Mutations in a nanobody designed against a VapC family toxin

The target is a VapC family toxin from a type II toxin-antitoxin system of Sphingomonas: MIRALDTNILLRLLTGDDADQARVARSIIDEDFIVTATVFIETAWVLRSRYGWNRTKLAQGLRMVIDLPHAVSVPDHAAWAIDRLEAGADFADMMHIATAAGATRFATFDQGVAKKAGAAAPLSIETLA

The starting binder is a nanobody, numbered sequentially along its chain: QVQLVESGGGLVQAGGSLRLSCAASGSVSSLFAMGWYRQAPGKERELVAAIEVLIGDTYYADSVKGRFTISRDNAKNTVYLQMNSLKPEDTAVYYCAAGEGNDEPDYWGQGTQVTVSS

Co-folded model of the target and the binder:
């Protein structure tokens, strides 16, 4: 059996703000699970906006999740996107780039996206006028 | 149930160093965080340093930042407090503590005396 995890399971695991649910979350990650890109984006946003986490702690927490032994599926290029988040990039933008399988370019009106994605971006960035 | 056993306390001259150890046993997989509190005579117990078990993020009281370092050996379920540049004001009973959540500790050690002489 493989579970897909809801954002709140990751929040309990990472914050410990409910001891009983955190204990359950710790047992859940001992069995095979997946985390989708939308859950990663939401988790990052909630940790930053509701819990006041800085970029360093946020990157540490997200890296820990993708490195868990029973994480059998995480978003493509999630490690790259987390590195960019720590360096100052918007995490949602990086995750959009990371998961654009089948595209040859990522198009944006935002001139800052190419700079924030950096030279190791998994997809060419096209900045439109 | 979690049991915490401290060691490494003692008498040291000002400017010296000590390393405290705290070994956790029992239901250690339930722990969210471990840390150190201290209590001087006539004073309230205060948080000195803490470390989150899973993420490894650390916290320090302002009075010890730059002088004390908390660390954890994952394989041994042991936390350490390296105390450098000790001052007479650091004299206290030091308690290892652990919690299953991010709130008040659930488990306490017996305490170890640290005495810093001038």
């Amino acid at each position: 059996m493989i579970r897909a995890l809801d954002t709140n399971i990751l929040l309990r695991l990472l914050t410990g703000d409910d001891a009983d649910q955190a204990r359950v979350a710790r047992s859940i990650i001992d069995e095979d699970f997946i985390v989708t890109a939308t859950v990663f984006i939401e988790t990052a946003w909630v940790l930053r906006s509701r819990y006041g986490w800085n970029r360093t702690k946020l990157a540490q927490g997200l890296r820990m999740v993708i490195d868990l032994p029973h994480a059998v599926s995480v978003p493509d290029h999630a490690a790259w996107a987390i590195d960019r988040l720590e360096a100052g990039a918007d995490f949602a933008d990086m995750m959009h780039i990371a998961t654009a399988a089948g595209a040859t370019r990522f198009a944006t009106f935002d001139q800052g996206v190419a700079k924030k994605a950096g030279a190791a971006a998994p997809l060419s960035i096209e900045t439109l006028a | 149930q979690v049991q915490l056993v401290e060691s490494g306390g003692g008498l040291v001259q000002a400017g010296g160093s000590l390393r405290l150890s705290c070994a956790a046993s029992g239901s250690v997989s339930s722990l969210f965080a471990m840390g150190w509190y201290r209590q001087a005579p006539g004073k309230e117990r205060e948080l000195v340093a803490a470390i989150e078990v899973l993420i490894g993020d650390t916290y320090y009281a302002d009075s010890v930042k730059g002088r004390f370092t908390i660390s954890r050996d994952n394989a041994k379920n042991t936390v350490y407090l390296q105390m450098n540049s000790l001052k007479p004001e650091d004299t206290a009973v030091y308690y290892c503590a652990a919690g299953e959540g991010n709130d008040e500790p659930d488990y306490w050690g017996q305490g170890t005396q640290v005495t810093v002489s001038s």

All structures and binding effects described here are computed predictions, not measurements.

The first candidate combines S30P and F32H in the binder's CDR1 loop, where Ser30 makes a backbone hydrogen bond to target Arg26 and Phe32 rests against target Thr15 and Gly16. Predicted affinity decreases, and the starting design remains the running best. No reliable binding geometry emerges. Proline may constrain the loop, or the more polar histidine may pack less well, but the effects cannot be separated.

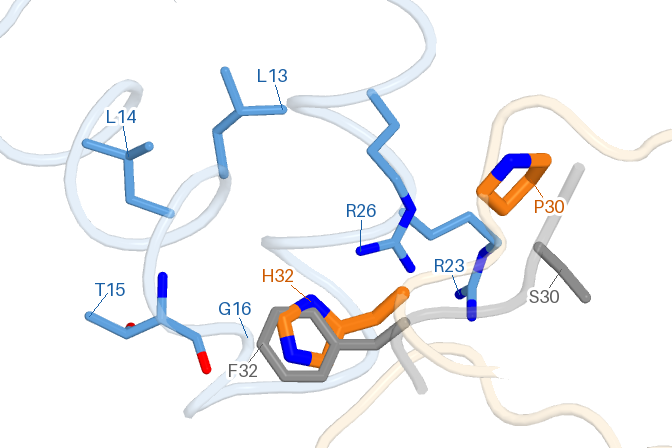
S30P and F32H are shown near target Thr15, Gly16 and Arg26, with old side chains gray, new ones orange and target residues blue. In every panel, a dashed line is a polar contact in that particular model; the text counts only contacts that most of the models share.

In CDR2, D57Y replaces an aspartate that lies against target Lys57 and forms a salt bridge with it. The mutation lowers predicted affinity and is set aside. The model cannot place this variant with confidence; in this background, tyrosine may not repay the loss of the charge pair.

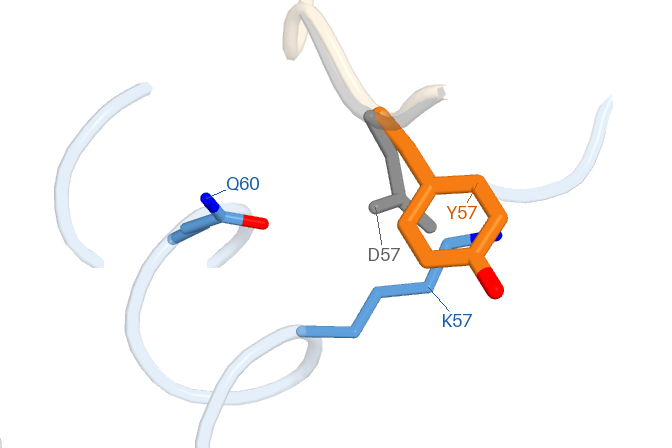
D57Y is overlaid on the earlier design's pose beside target Lys57 and Gln60.

The next candidate, L31Y, changes a CDR1 leucine that only grazes target Arg26. Predicted affinity increases greatly, making this the running best. Tyr31 has just as little contact with Arg26, so the contacts do not explain the gain. An influence on the shape of the loop is one possibility.

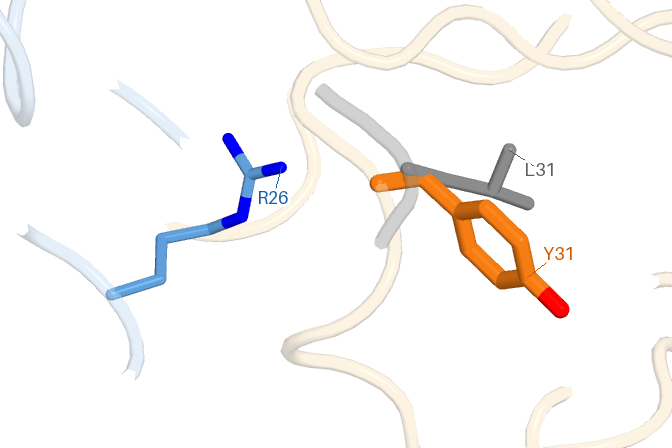
L31Y is shown with target Arg26.

With Tyr31 in place, I55A shortens a CDR2 side chain nestled among target Leu14, Trp53, Gln60 and Gly61. A large decrease in predicted affinity follows, and isoleucine stays. The variant's placement is uncertain, but alanine's methyl group probably cannot fill the partly hydrophobic site that the branched isoleucine occupies.

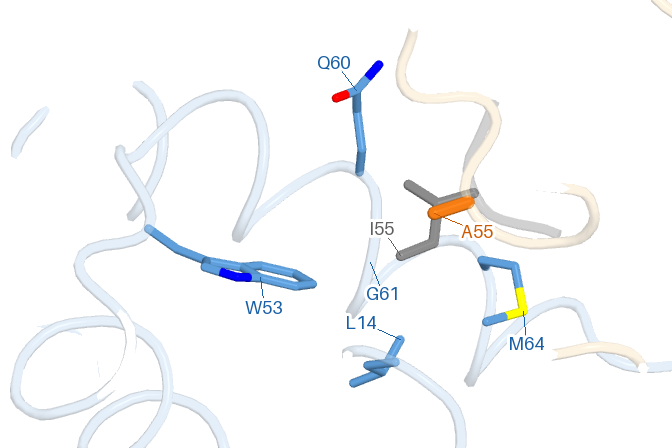
I55A is overlaid on the earlier design's pose among target Leu14, Trp53, Gln60 and Gly61.

F32L exchanges the CDR1 phenylalanine, which in the running best covers target Leu14, Thr15 and Gly16, for leucine. Predicted affinity decreases sharply, so Phe32 is retained. No dependable complex is obtained. Hydrophobicity alone seems insufficient, perhaps because a flat ring lies better against the backbone exposed at a glycine.

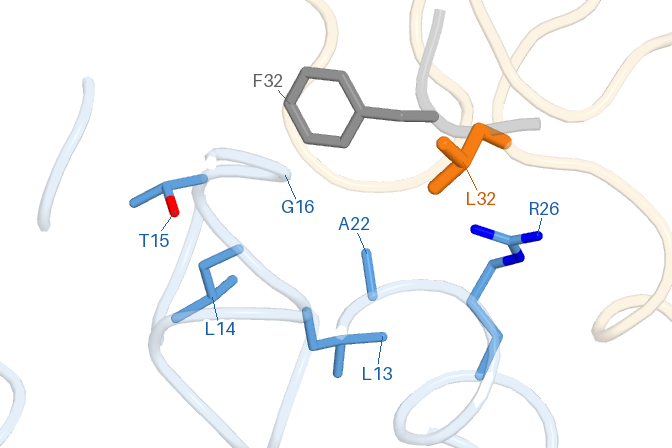
F32L appears beside target Leu14, Thr15 and Gly16.

Another candidate pairs S29T in CDR1 with E52R in CDR2. Binder Ser29 makes a backbone hydrogen bond to target Arg26, while Glu52 forms a salt bridge with target Lys57. Together the mutations greatly decrease predicted affinity, and neither is kept. The new contacts are unresolved. Placing a positive charge opposite the lysine is a plausible cause, although the threonine may also contribute.

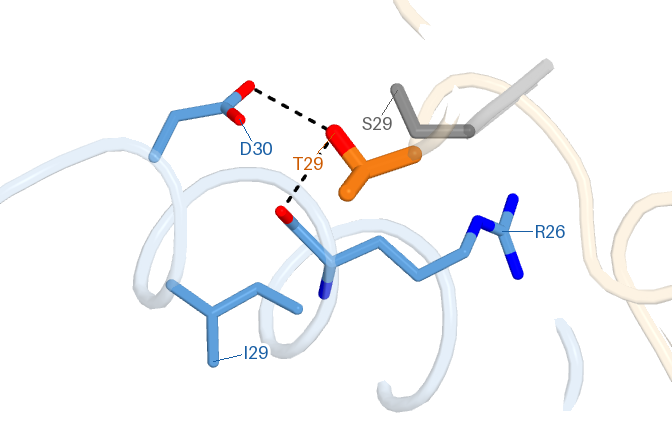
S29T is shown near target Arg26, Ile29 and Asp30.

F32L is then combined with G101A, altering both the ring that covers target Leu14 to Gly16 and a CDR3 glycine that brushes target Gly16 and Ala19. Predicted affinity falls far below that of the running best, and the pair is dropped. The binding geometry is again uncertain. Since F32L alone produces a large loss, this candidate says little about alanine at position 101.

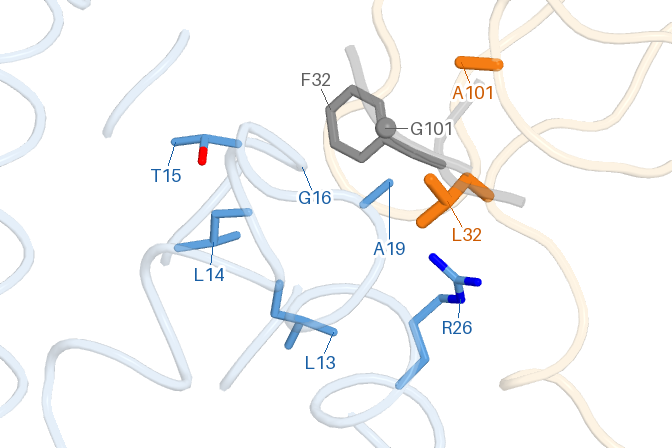
F32L and G101A are shown with target Leu14, Thr15, Gly16 and Ala19.

S29Y puts an aromatic side chain on the CDR1 residue whose contact is a backbone hydrogen bond to target Arg26. Predicted affinity increases, and Tyr29 joins Tyr31 in the running best. The tyrosine preserves the backbone bond and lies against target Ile29 and Asp30, added packing that probably accounts for the gain. Elsewhere, binder Glu100 acquires a salt bridge with target Arg26, while binder Leu54 loses contact with target Leu13.

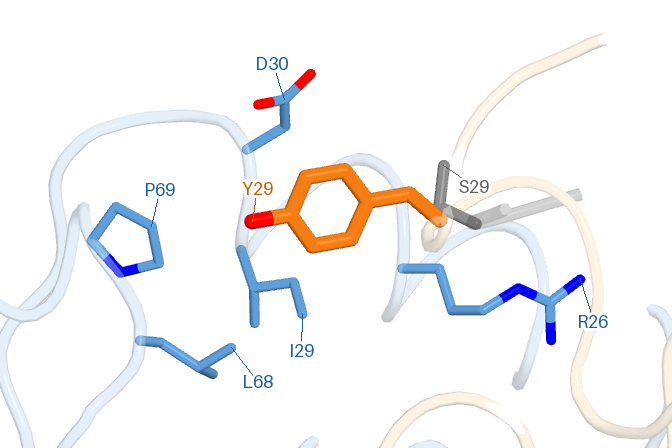
S29Y appears with target Arg26, Ile29, Asp30 and Pro69.

The following candidate carries Y29S and Y31I, replacing the tyrosine that meets target Arg26, Ile29 and Asp30 and the one that only skims Arg26. The result is a large decrease in predicted affinity, and both tyrosines stay. No trustworthy structure is available, but the pair reverses one favorable mutation and overwrites another, so each may share in the loss.

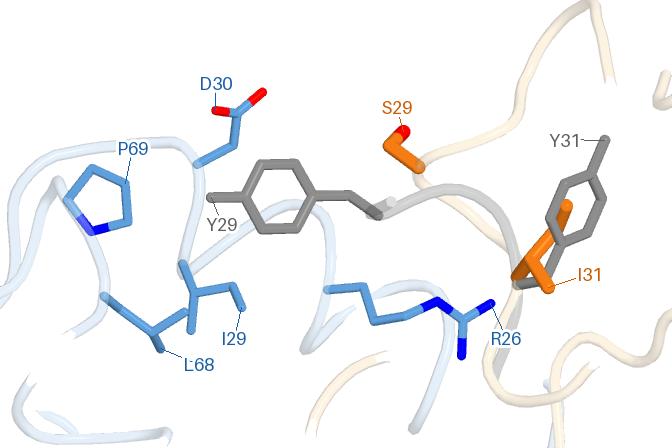
Y29S and Y31I are overlaid on the earlier design's pose near target Arg26, Ile29 and Asp30.

Y29F and N102P come next. The first removes the hydroxyl from the ring lying on target Ile29 and Asp30. The second replaces a CDR3 asparagine that hydrogen bonds to the backbone of target Thr15, rests on Gly16 and shares a main-chain hydrogen bond with it. Predicted affinity decreases steeply, leaving the running best unchanged. The complex is too uncertain to assign contacts. Proline lacks both a backbone NH and a polar side chain, making it the likelier cause, though neither mutation is tested alone.

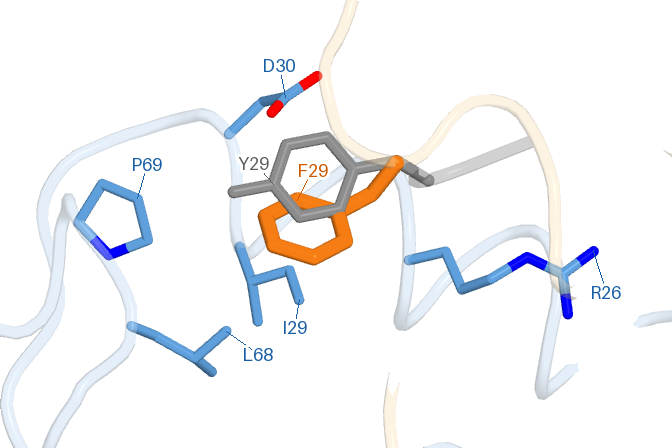
Y29F is shown beside target Arg26, Ile29 and Asp30.

I55A returns in the Tyr29 background, where the isoleucine contacts target Leu14, Trp53, Gln60 and Gly61 and also makes a backbone hydrogen bond to Gln60. Once more predicted affinity decreases greatly, and the mutation is discarded. The variant has no well-defined placement, suggesting that extra packing in CDR1 cannot replace hydrophobic bulk in CDR2.

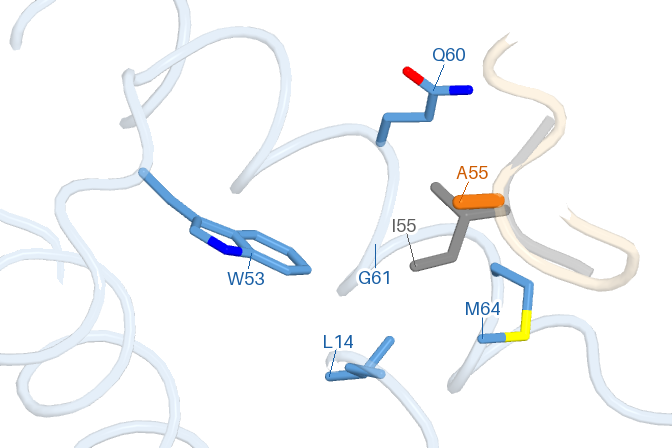
I55A is shown among target Leu14, Trp53, Gln60, Gly61 and Met64.

D57Y is now paired with G99A. Binder Asp57 still forms its salt bridge with target Lys57, whereas Gly99 in CDR3 has no persistent target contact. Predicted affinity increases, and both mutations enter the running best. Tyr57 lies against the lysine without the charge pair, and Ala99 makes no lasting contact either. Binder Gly56 gains a backbone hydrogen bond to target Gln60, and Asn102 gains packing against target Asp17. Because D57Y alone is unfavorable in the starting design, the difference may come from alanine steadying CDR3, from the CDR1 tyrosines acquired since, or from both.

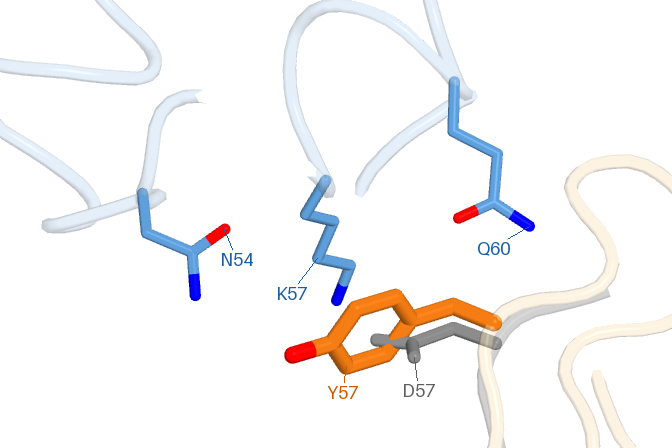
D57Y appears with target Asn54, Lys57 and Gln60.

E52Q and Y57L together change the binder's glutamate that pairs with target Lys57 and the tyrosine that leans on it. A large decrease in predicted affinity results, and neither is adopted. The new contacts cannot be established. Neutralizing Glu52 would remove the lysine's remaining salt bridge, and leucine offers less surface than tyrosine, so either could be responsible.

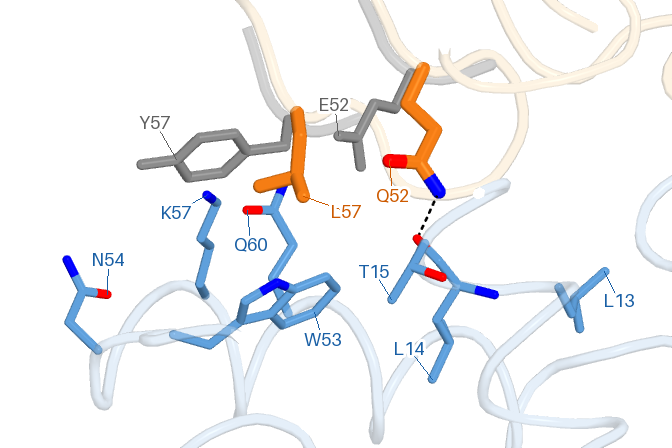
E52Q and Y57L are shown near target Trp53, Asn54 and Lys57.

N102Y replaces the CDR3 asparagine that hydrogen bonds to the backbone of target Thr15 and Gly16 and fits against Gly16 and Asp17. Predicted affinity decreases strongly, so Asn102 remains. Tyrosine keeps only the main-chain bond with Gly16, losing the Thr15 bond and the packing. This stretch of target backbone apparently suits a compact amide better than a bulky ring.

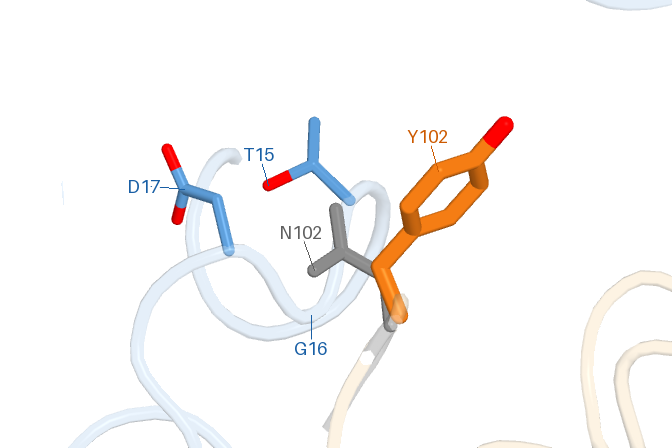
N102Y is shown with target Thr15, Gly16 and Asp17.

Y29W enlarges the CDR1 ring that rests on target Ile29 and Asp30. This decreases predicted affinity, and tyrosine is kept. Tryptophan retains the backbone bond to Arg26 and adds a hydrogen bond to Asp30, but loses the tyrosine's packing. Binder Ile55 also shifts from target Leu14 and Gln60 toward Lys57 and Met64, suggesting that the larger ring changes how the nanobody sits.

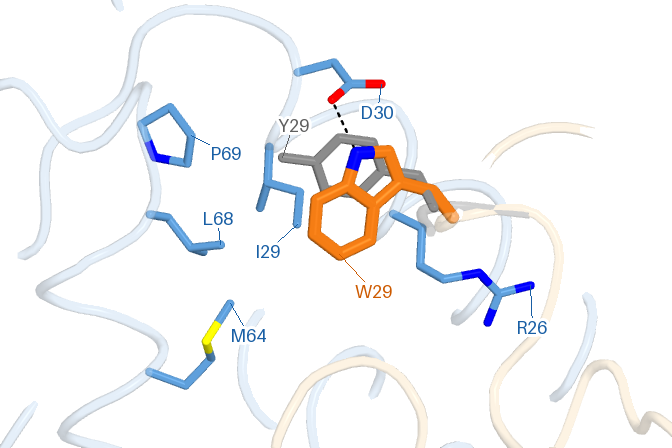
Y29W appears beside target Arg26, Ile29, Asp30 and Met64.

G101N adds a side chain to the CDR3 glycine that lightly touches target Gly16 and Ala19. Predicted affinity decreases by a wide margin, and glycine stays. Asn101 does settle against Ala19, but binder Ser30 loses its backbone bond to target Arg26. Binder Phe32 and Ile55 both lose contact with target Leu14, with Ile55 now meeting Lys57 and Met64. The added bulk probably gains a local contact at the cost of displacing the other loops.

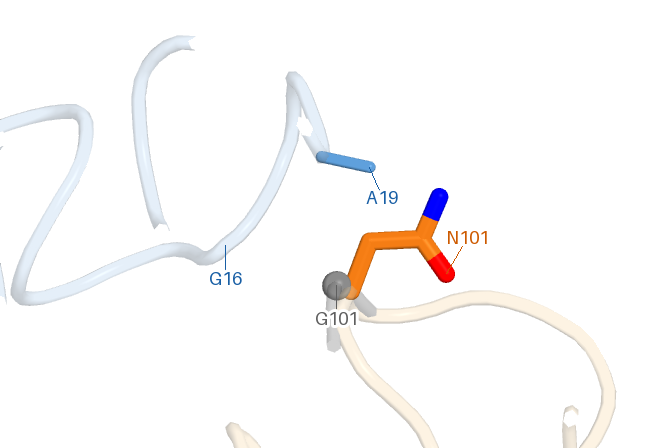
G101N is shown with target Gly16 and Ala19.

The best design overall carries S29Y, L31Y, D57Y and G99A, with a confidently modelled interface and a predicted affinity far above that of the start: QVQLVESGGGLVQAGGSLRLSCAASGSVYSYFAMGWYRQAPGKERELVAAIEVLIGYTYYADSVKGRFTISRDNAKNTVYLQMNSLKPEDTAVYYCAAAEGNDEPDYWGQGTQVTVSS

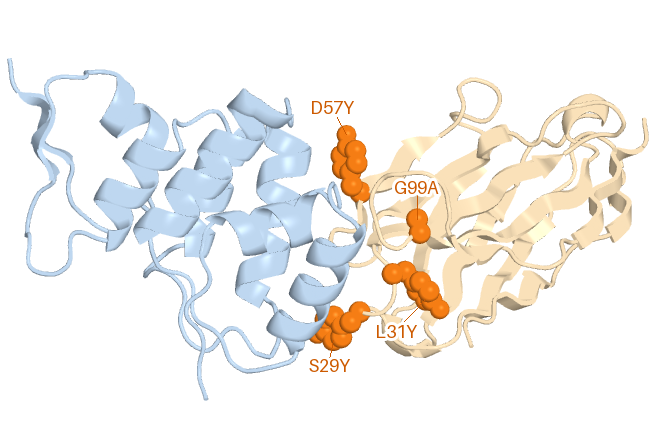
The final complex is shown with the target pale blue, the binder pale orange and side chains that differ from the start as orange spheres.

Against this target, the predictions favor a binder that engages through all three loops. In CDR1 they favor tyrosine at position 29 against target Ile29 and Asp30, phenylalanine at 32 over target Leu14 to Gly16, and backbone hydrogen bonds from positions 29 and 30 to target Arg26. Tyrosine at 31 is strongly preferred despite its minimal contact. In CDR2 they favor the hydrophobic bulk of Ile55 near target Leu14 and Trp53, and probably an acidic residue at 52 facing target Lys57. In the best design that lysine also meets binder Tyr59 and Tyr57, the latter supported only alongside Ala99 and the CDR1 tyrosines. In CDR3 they favor glycine at 101 and asparagine at 102 against the target backbone, while Glu100, which is never varied, pairs with target Arg23.

The predictions argue against alanine at binder position 55, leucine at 32, tryptophan at 29, asparagine at 101 and tyrosine at 102. Less directly, since these mutations occur only in pairs, they also discourage proline at 30 or 102 and loss of the negative charge at 52.